# Side-chain edits in a minibinder against nicotinamidase

This site on nicotinamidase posed a mixed chemical problem: a binder had to cover nonpolar side chains while also accommodating exposed backbone groups and acidic residues that would otherwise bond with water.

Target sequence: MKVASLHVDPQQGFSELCPTELPVEGALSIVDGLLEMSKRSDYVCVSKDAHPARPVWQNQDLSLCGQLISQSGRAAAEGQKGKECNADRYWPLHCVVGTSGGSLLPGLPSLTSYDFVVWKGIEPDLHPYGACYHDLQGRLSTGLIEWLKSKNIDLVLVGGLATDYCVLQTVLQLQRAGLQVVLCKFACKGIAPETTRDALKQMAAAGCEIVDSSSELDEQIQWRRQ

Starting binder: SVENFSPEEKEELAREIVERYRDVVVDKIEEHEKLGEGAGSSFSFFHDGYYFIVFQEEGDRIKIFTISEENWLISVIVKLPRRNR

Predicted structure:
């Protein structure tokens, strides 16, 4: 049985180190949990939000943070019949390539030591959440699913930021691709309590096992190796 | 240093990097295509201090983003290389 860890968006732009970006409460506390996942894995992968300096979805008005871009919004205003919006919500600018916000959380290994790296959100008109596709409709693969299958991965351990967005969508994408997933909740933090609770419920309903400690993780790995 | 380059200077450097490693990029594209119809439309790899982010854009064109160890964003559009038989 081959196990891969996926560290979802463990970046300074989602932490208190970058308070003007998109800080997630407790983000810095996930590093130890991510390292515990890595100790149990044959391969370690990471995804990164990798945004340009002037994406179409950015908005400095915090009252709009996480709000849906209107039905007649910039990306979708020309009509929905032949065009699909690839940025659905307003966010403050975050995780811009070449800035500290784009860098991994302190305490994680260097980027070059990861076996596979996903760079998502590079195009100014794309704001994906999940690590498996560059677009919201799942048409432009990042190569992560294909790489995992090429390595004959049987189990993917998932942790990172944020439980309610990028982690949620990544878990659902991996499961839809037929990969077994264990969510390491002890290595996750969410943006808001209500959406985090709902995301955990969605992952459980989709058949994802959720563990809240390294001991529970070890039990899941041992059970599957039998 | 490179972090102070204009957008135009960064793009020119990216074109030079892609051309310097064209054989590596072509080999990686061919390797990725051998994964079959479920291989996905994009992938990335690390080579000689640079990340290359490769994804298909329009028809036979491939858009390549190269990101140095210094984490700067560069994009280049190149023609799809001819497949070997």
């Amino acid at each position: 049985m081959k196990v891969a860890s996926l560290h979802v968006d463990p970046q300074q732009g989602f932490s208190e180190l970058c308070p003007t970006e998109l800080p997630v409460e407790g983000a810095l506390s996930i590093v130890d949990g991510l390292l515990e996942m890595s100790k149990r894995s044959d391969y370690v992968c990471v995804s990164k939000d990798a945004h340009p300096a002037r994406p179409v979805w950015q908005n400095q008005d915090l009252s709009l943070c996480g709000q849906l871009i209107s039905q007649s919004g910039r990306a979708a205003a020309e009509g929905q019949k032949g065009k699909e919006c690839n940025a659905d919500r307003y966010w403050p600018l975050h995780c811009v390539v070449g800035t500290s916000g784009g860098s991994l959380l302190p305490g994680l290994p260097s980027l070059t030591s990861y076996d596979f790296v996903v760079w998502k959100g590079i195009e100014p008109d794309l704001h994906p959440y999940g690590a498996c596709y560059h677009d919201l409709q799942g048409r432009l693969s990042t190569g992560l699913i294909e790489w995992l299958k090429s390595k004959n991965i049987d189990l993917v351990l998932v942790g990172g930021l944020a439980t309610d967005y990028c982690v949620l969508q990544t878990v659902l994408q991996l499961q839809r691709a037929g990969l077994q997933v264990v969510l390491c909740k002890f290595a996750c933090k969410g943006i808001a309590p209500e959406t985090t609770r709902d995301a955990l419920k969605q992952m459980a309903a989709a058949g994802c096992e959720i563990v809240d400690s390294s001991s529970e993780l070890d039990e899941q790995i041992q059970w599957r190796r039998q | 240093s490179v972090e102070n380059f204009s957008p135009e200077e960064k793009e020119e450097l990216a074109r030079e990097i892609v051309e310097r490693y064209r054989d590596v990029v072509v080999d990686k594209i061919e390797e990725h295509e051998k994964l079959g119809e479920g291989a996905g439309s994009s992938f990335s790899f690390f080579h000689d201090g640079y990340y290359f982010i490769v994804f298909q854009e329009e028809g036979d064109r491939i858009k390549i983003f190269t990101i140095s160890e210094e984490n700067w964003l560069i994009s280049v559009i190149v023609k799809l290389p001819r497949r070997n038989r």

All structures and binding effects here were computed, and no binder was made or tested. Each trial edited the best design so far, called the baseline.

## Tyrosine in place of Gly40, glycine in place of Phe55

Applied to the baseline, these edits were predicted to disfavor binding strongly. Gly40, in the binder's first strand, had hydrogen-bonded through its backbone to target Glu146, while Phe55, in the second, grazed target His134. The variant could not be placed reliably. Crowding at position 40 or lost bulk at 55 could have been responsible.

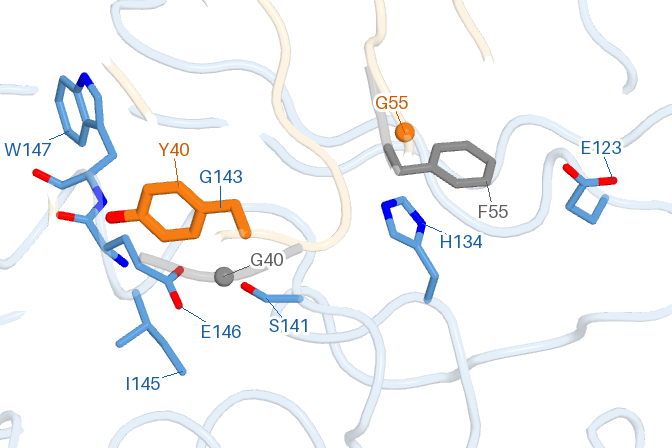
Tyrosine in place of Gly40 and glycine in place of Phe55, overlaid on the baseline pose near target His134 and Glu146, with old side chains gray, new ones orange and target residues blue. Each close-up shows one of several predicted models, with close polar atoms joined by dashes; a bond that most other predictions lack is treated as absent in the text.

## Asparagine in place of Tyr51

With this edit, predicted binding deteriorated. Tyr51, in the binder's second strand, had rested against target Leu111, Val117 and Trp119. The variant's pose was uncertain, but a small polar amide probably could not cover that nonpolar patch as the ring had.

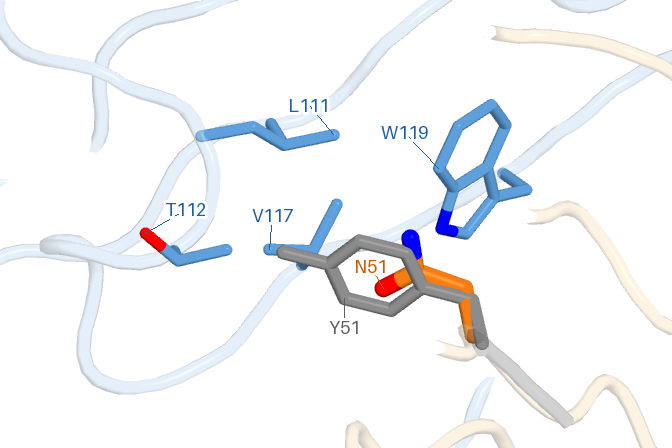
Asparagine in place of Tyr51, with target Leu111, Val117 and Trp119.

## Leucine in place of Phe55

The leucine variant was expected to bind about as tightly as the baseline. Where phenylalanine had only brushed target His134, leucine met both His134 and Ile122, although binder Phe65 lost contact with target Glu123. An aromatic ring thus seemed dispensable here, but the baseline kept Phe55.

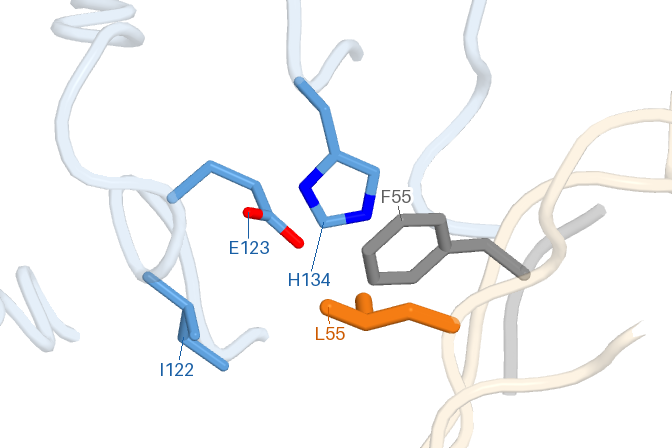
Leucine in place of Phe55, with target Ile122, Glu123 and His134.

## Leucine in place of Asn71

Computed binding strength for this variant seemed level with the baseline. Asn71, in the binder's fourth strand, had shared a backbone hydrogen bond with target Gly98, whereas leucine made no lasting contact. That bond apparently contributed little. The edit was not carried forward.

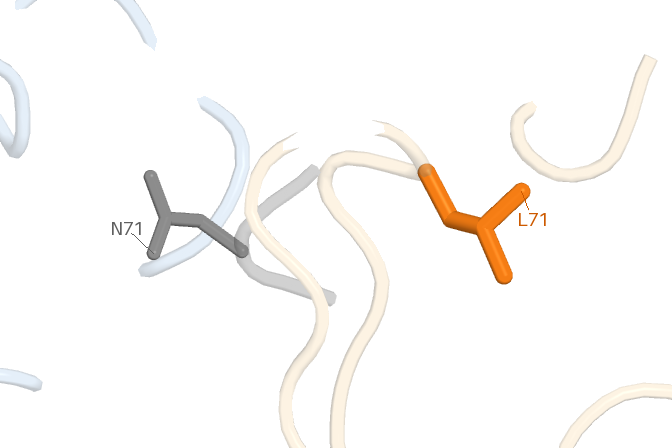
Leucine in place of Asn71, with the old binder overlaid on the new pose.

## Tryptophan in place of Phe65, tyrosine in place of Ile67

Together, these third-strand edits disfavored modelled binding. Binder Phe65 had lain against target Ile122 and Glu123, and binder Ile67 against target Val97 and Trp119. No dependable pose emerged. The larger side chains may have overfilled this region, though neither was tried alone.

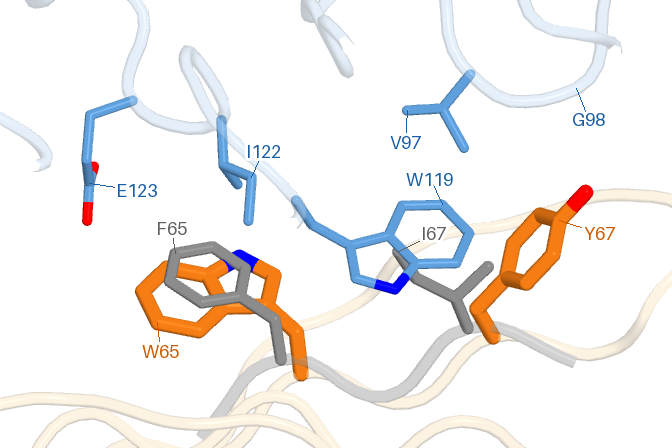
Tryptophan in place of Phe65 and tyrosine in place of Ile67, with target Val97, Trp119, Ile122 and Glu123.

## Leucine in place of Tyr51

Relative to the baseline, predicted binding declined with leucine here. The pose was unresolved, leaving it unclear whether the tyrosine's contacts with target Leu111, Val117 and Trp119 survived. Nonpolar character alone seemed insufficient, perhaps because leucine lacks the ring's reach and flat face.

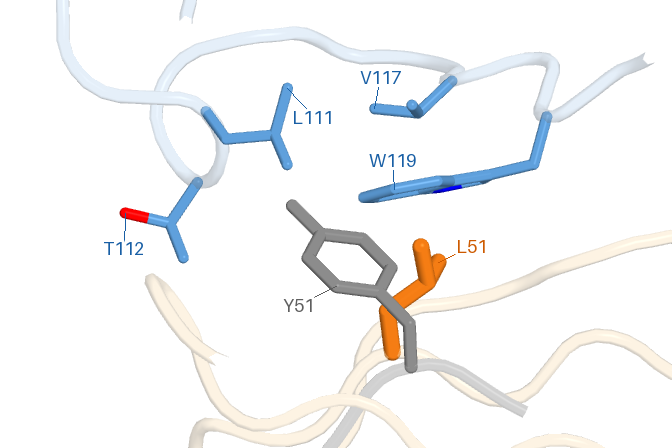
Leucine in place of Tyr51, with target Leu111, Val117 and Trp119.

## Threonine in place of Lys63

The threonine variant was predicted to hold the target more loosely. Lys63, in the binder's third strand, had formed a salt bridge with target Glu123. The new pose was uncertain, but short, neutral threonine could not supply that charge pairing.

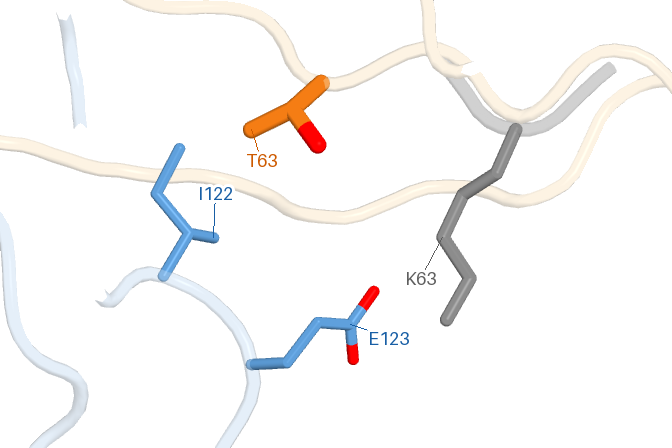
Threonine in place of Lys63, overlaid on the baseline pose near target Ile122 and Glu123.

## Asparagine in place of Lys63

Computed affinity with asparagine seemed lower than the baseline's. Again the binder had no reliable placement. An amide can donate hydrogen bonds, so the result suggested that target Glu123 was better served by lysine's charge, length or both.

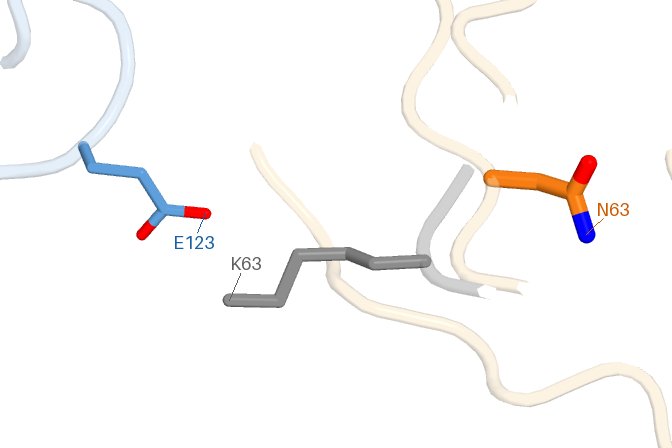
Asparagine in place of Lys63, overlaid on the baseline pose near target Glu123.

## Proline in place of Asn71

Introducing proline was predicted to disfavor binding. Asparagine's backbone bond to target Gly98 could not be assessed in the uncertain new pose. Because leucine had lost that bond harmlessly, proline's constrained backbone was a likelier cause.

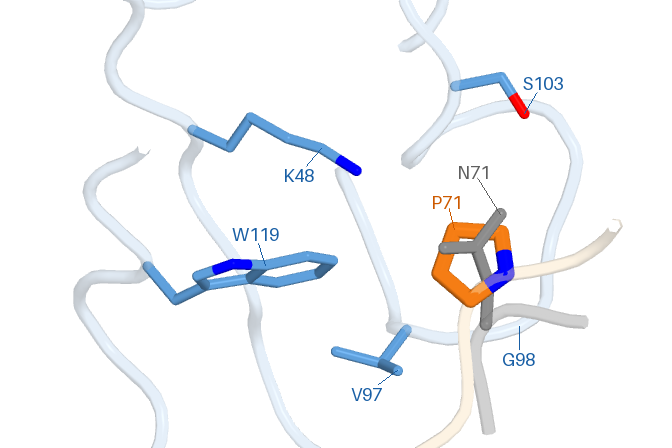
Proline in place of Asn71, with target Val97, Gly98 and Trp119.

## Tryptophan in place of Phe46

With tryptophan here, modelled binding deteriorated. Phe46, in the binder's first strand, had sat against target Thr112. The variant gave no trustworthy pose, and its larger ring system may have fitted that space poorly.

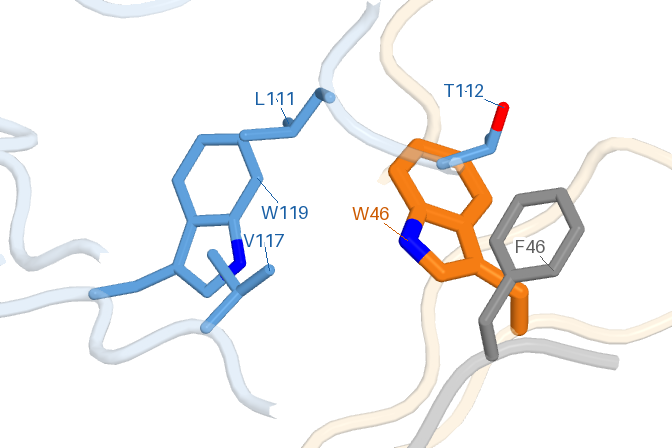
Tryptophan in place of Phe46, with target Leu111, Thr112 and Val117.

## Valine in place of Ile62

The valine variant was predicted to bind more tightly and became the baseline. Neither residue at this third-strand position touched the target consistently. Elsewhere, binder Leu35 gained contact with target Ser150, binder Glu37 met target Glu146, and binder Gly40 formed a backbone hydrogen bond with target Ser141. The smaller side chain may have let the binder settle differently.

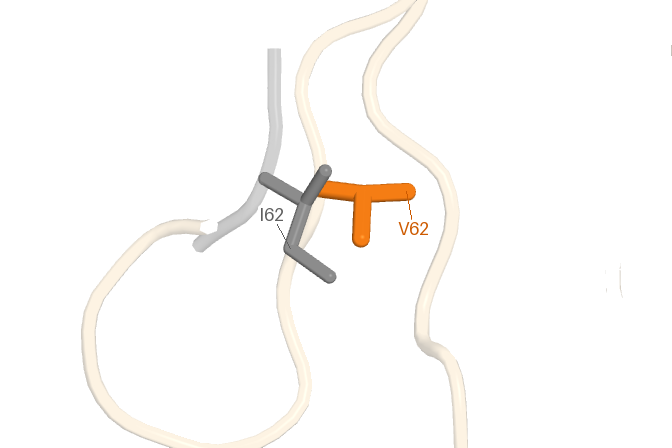
Valine in place of Ile62 in the binder.

## Leucine in place of Ser44

Applied to the new baseline, this edit strongly disfavored predicted binding. Ser44, in the binder's first strand, had hydrogen-bonded to the backbone of target Val117. The variant could not be positioned with confidence. Leucine lacks the hydroxyl and probably crowded a close approach between the chains.

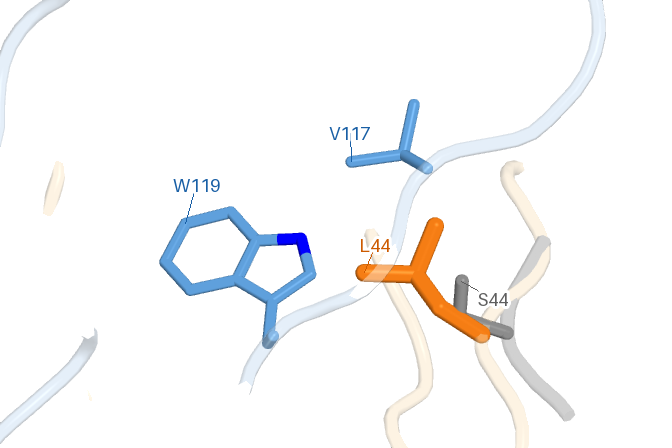
Leucine in place of Ser44, with target Val117 and Trp119.

## Histidine in place of Tyr51

Computed binding weakened with histidine here. In this baseline, the tyrosine contacted target Leu111, Thr112 and Trp119 and hydrogen-bonded to the Thr112 backbone. Histidine retained only Leu111 and Trp119. As with asparagine and leucine, a shorter side chain apparently could not match tyrosine's coverage.

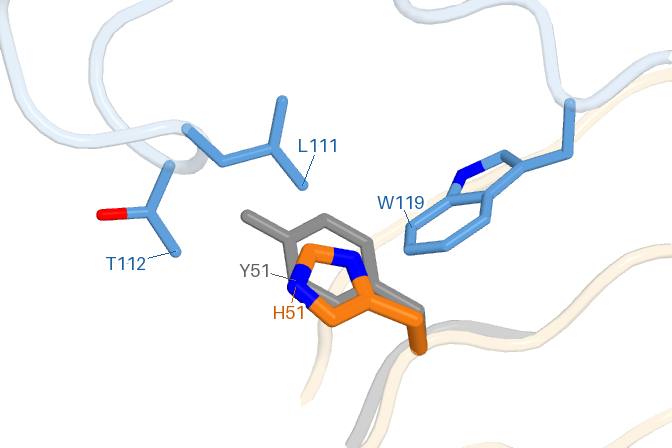
Histidine in place of Tyr51, with target Leu111, Thr112 and Trp119.

## Tyrosine in place of Ile77

This variant was expected to bind more loosely. Neither side chain at this fourth-strand position made persistent target contact, yet binder Glu37 lost target Glu146, and binder Gly40 lost its backbone bond to target Ser141. Both contacts had arrived with Val62, suggesting that the bulky ring indirectly disturbed that fit.

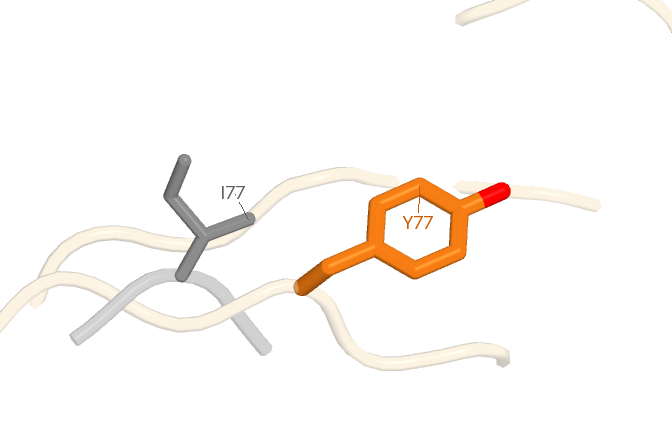
Tyrosine in place of Ile77, with the old binder overlaid on the new pose.

## Glutamate in place of Tyr51, methionine in place of Phe55

Predicted binding strength for this pair was far below the baseline's. Binder Tyr51 had covered the patch around target Leu111 and Trp119, while binder Phe55 by now lay against target Ile122 and His134. The new pose was unreliable. A charge on the nonpolar patch was plausibly costly, but methionine's share could not be separated.

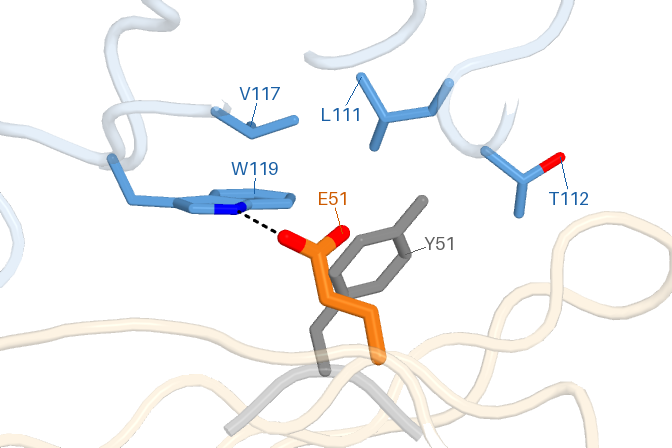
Glutamate in place of Tyr51, with target Leu111, Thr112, Val117 and Trp119.

## Threonine in place of Phe55

Threonine here was predicted to disfavor binding sharply. It kept neither of phenylalanine's contacts with target Ile122 and His134. Binder Glu37 also lost target Glu146 and binder Ile67 lost target Val97, although binder Tyr51 gained target Val117. Given the earlier tolerance of leucine, this position seemed to need a sizeable nonpolar side chain.

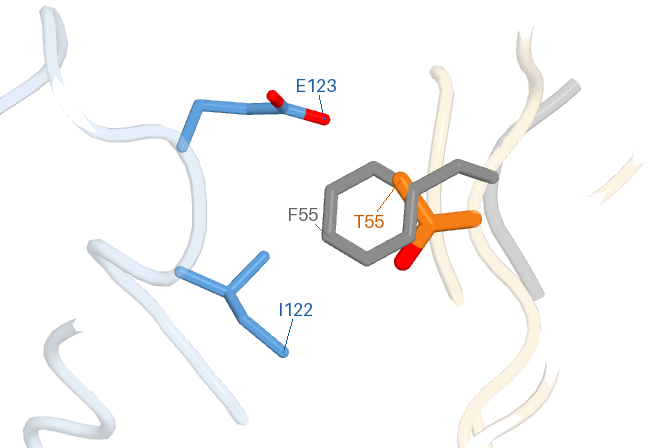
Threonine in place of Phe55 near target Ile122 and Glu123, with the old binder overlaid on the new pose.

## Valine in place of Glu37

With this loop edit, predicted binding improved greatly, and Val37 joined Val62 in the baseline. Glutamate had rested against target Glu146, whereas valine contacted both Glu146 and Trp147. The edit probably relieved repulsion between like charges while offering the indole a nonpolar partner.

Binder Ser41 and Phe43 also gained contact with target Ser141 and Phe116, respectively. Binder Ser42 acquired a hydrogen bond to the backbone of target Thr142, giving up its side-chain bond to target Ser141 and its backbone bond to target Gly143.

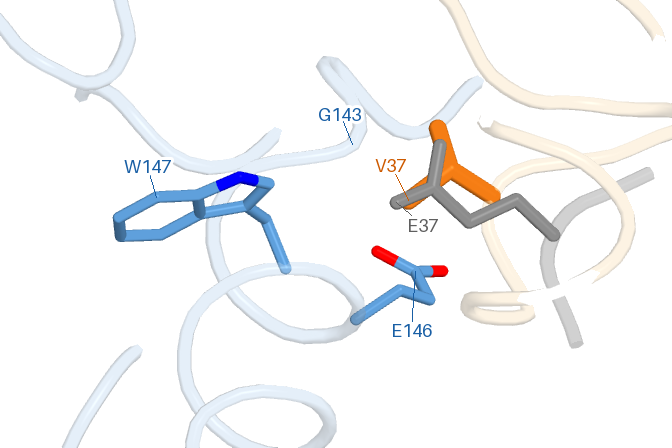
Valine in place of Glu37 near target Glu146 and Trp147, with the old binder overlaid on the new pose.

## Isoleucine in place of Leu35, glycine in place of Asn71

Computed binding strength for this pair seemed higher than the baseline's, and both edits were kept. Ile35, in the binder's first helix, met target Ser150 as leucine had. Gly71 lightly brushed target Val97 and Gly98, where asparagine no longer held a steady contact. These small differences did not explain the gain, and neither edit was isolated.

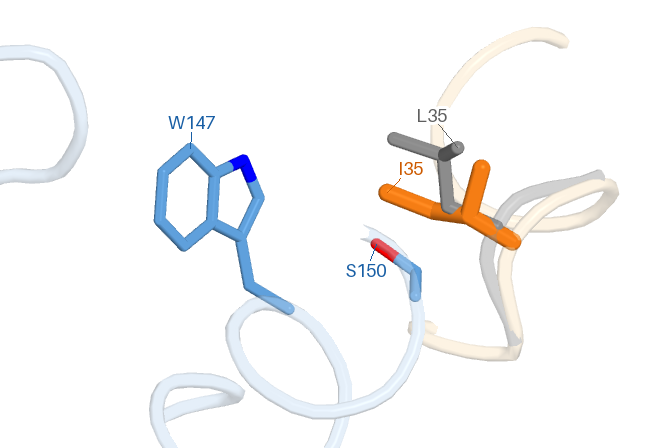
Isoleucine in place of Leu35, with target Trp147 and Ser150.

## The resulting design

The best design carried Ile35, Val37, Val62 and Gly71. Its interface was modelled with confidence, and its predicted binding was far better than that of the start.

Final binder: SVENFSPEEKEELAREIVERYRDVVVDKIEEHEKIGVGAGSSFSFFHDGYYFIVFQEEGDRVKIFTISEEGWLISVIVKLPRRNR

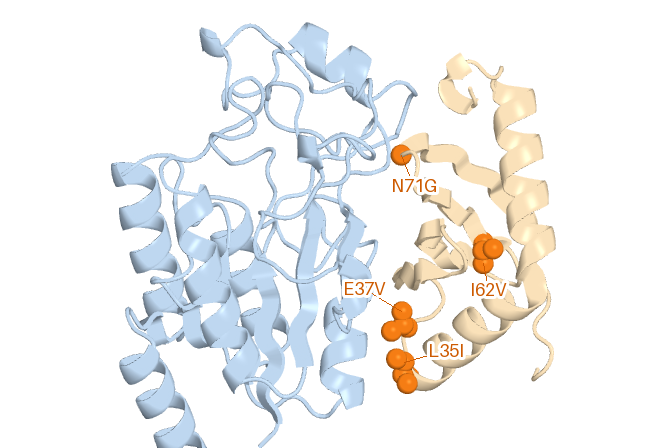
The final complex, with the target pale blue, the binder pale orange and side chains that differ from the start as orange spheres.

## What this target wanted from a binder

The predictions favored small residues along the binder's first strand, where Gly40 and Ser42 paired with the backbone of target Ser141, and Ser44 hydrogen-bonded to target Val117 and Trp119. Alongside these, they favored tyrosine at binder position 51, a sizeable nonpolar residue at 55, lysine at 63 opposite target Glu123, and valine over glutamate at 37, beside target Glu146 and Trp147. Binder Ile53, Phe65, Ile67 and Leu73 covered the target's Val97, Trp119 and Ile122 surface. Valine at binder position 62 and the Ile35 and Gly71 pair were also preferred.

On the binder, the predictions argued against shortening residues 51 or 63, leucine at 44, threonine at 55, proline at 71, and bulkier aromatics at 46, at 77, or at 65 and 67 together.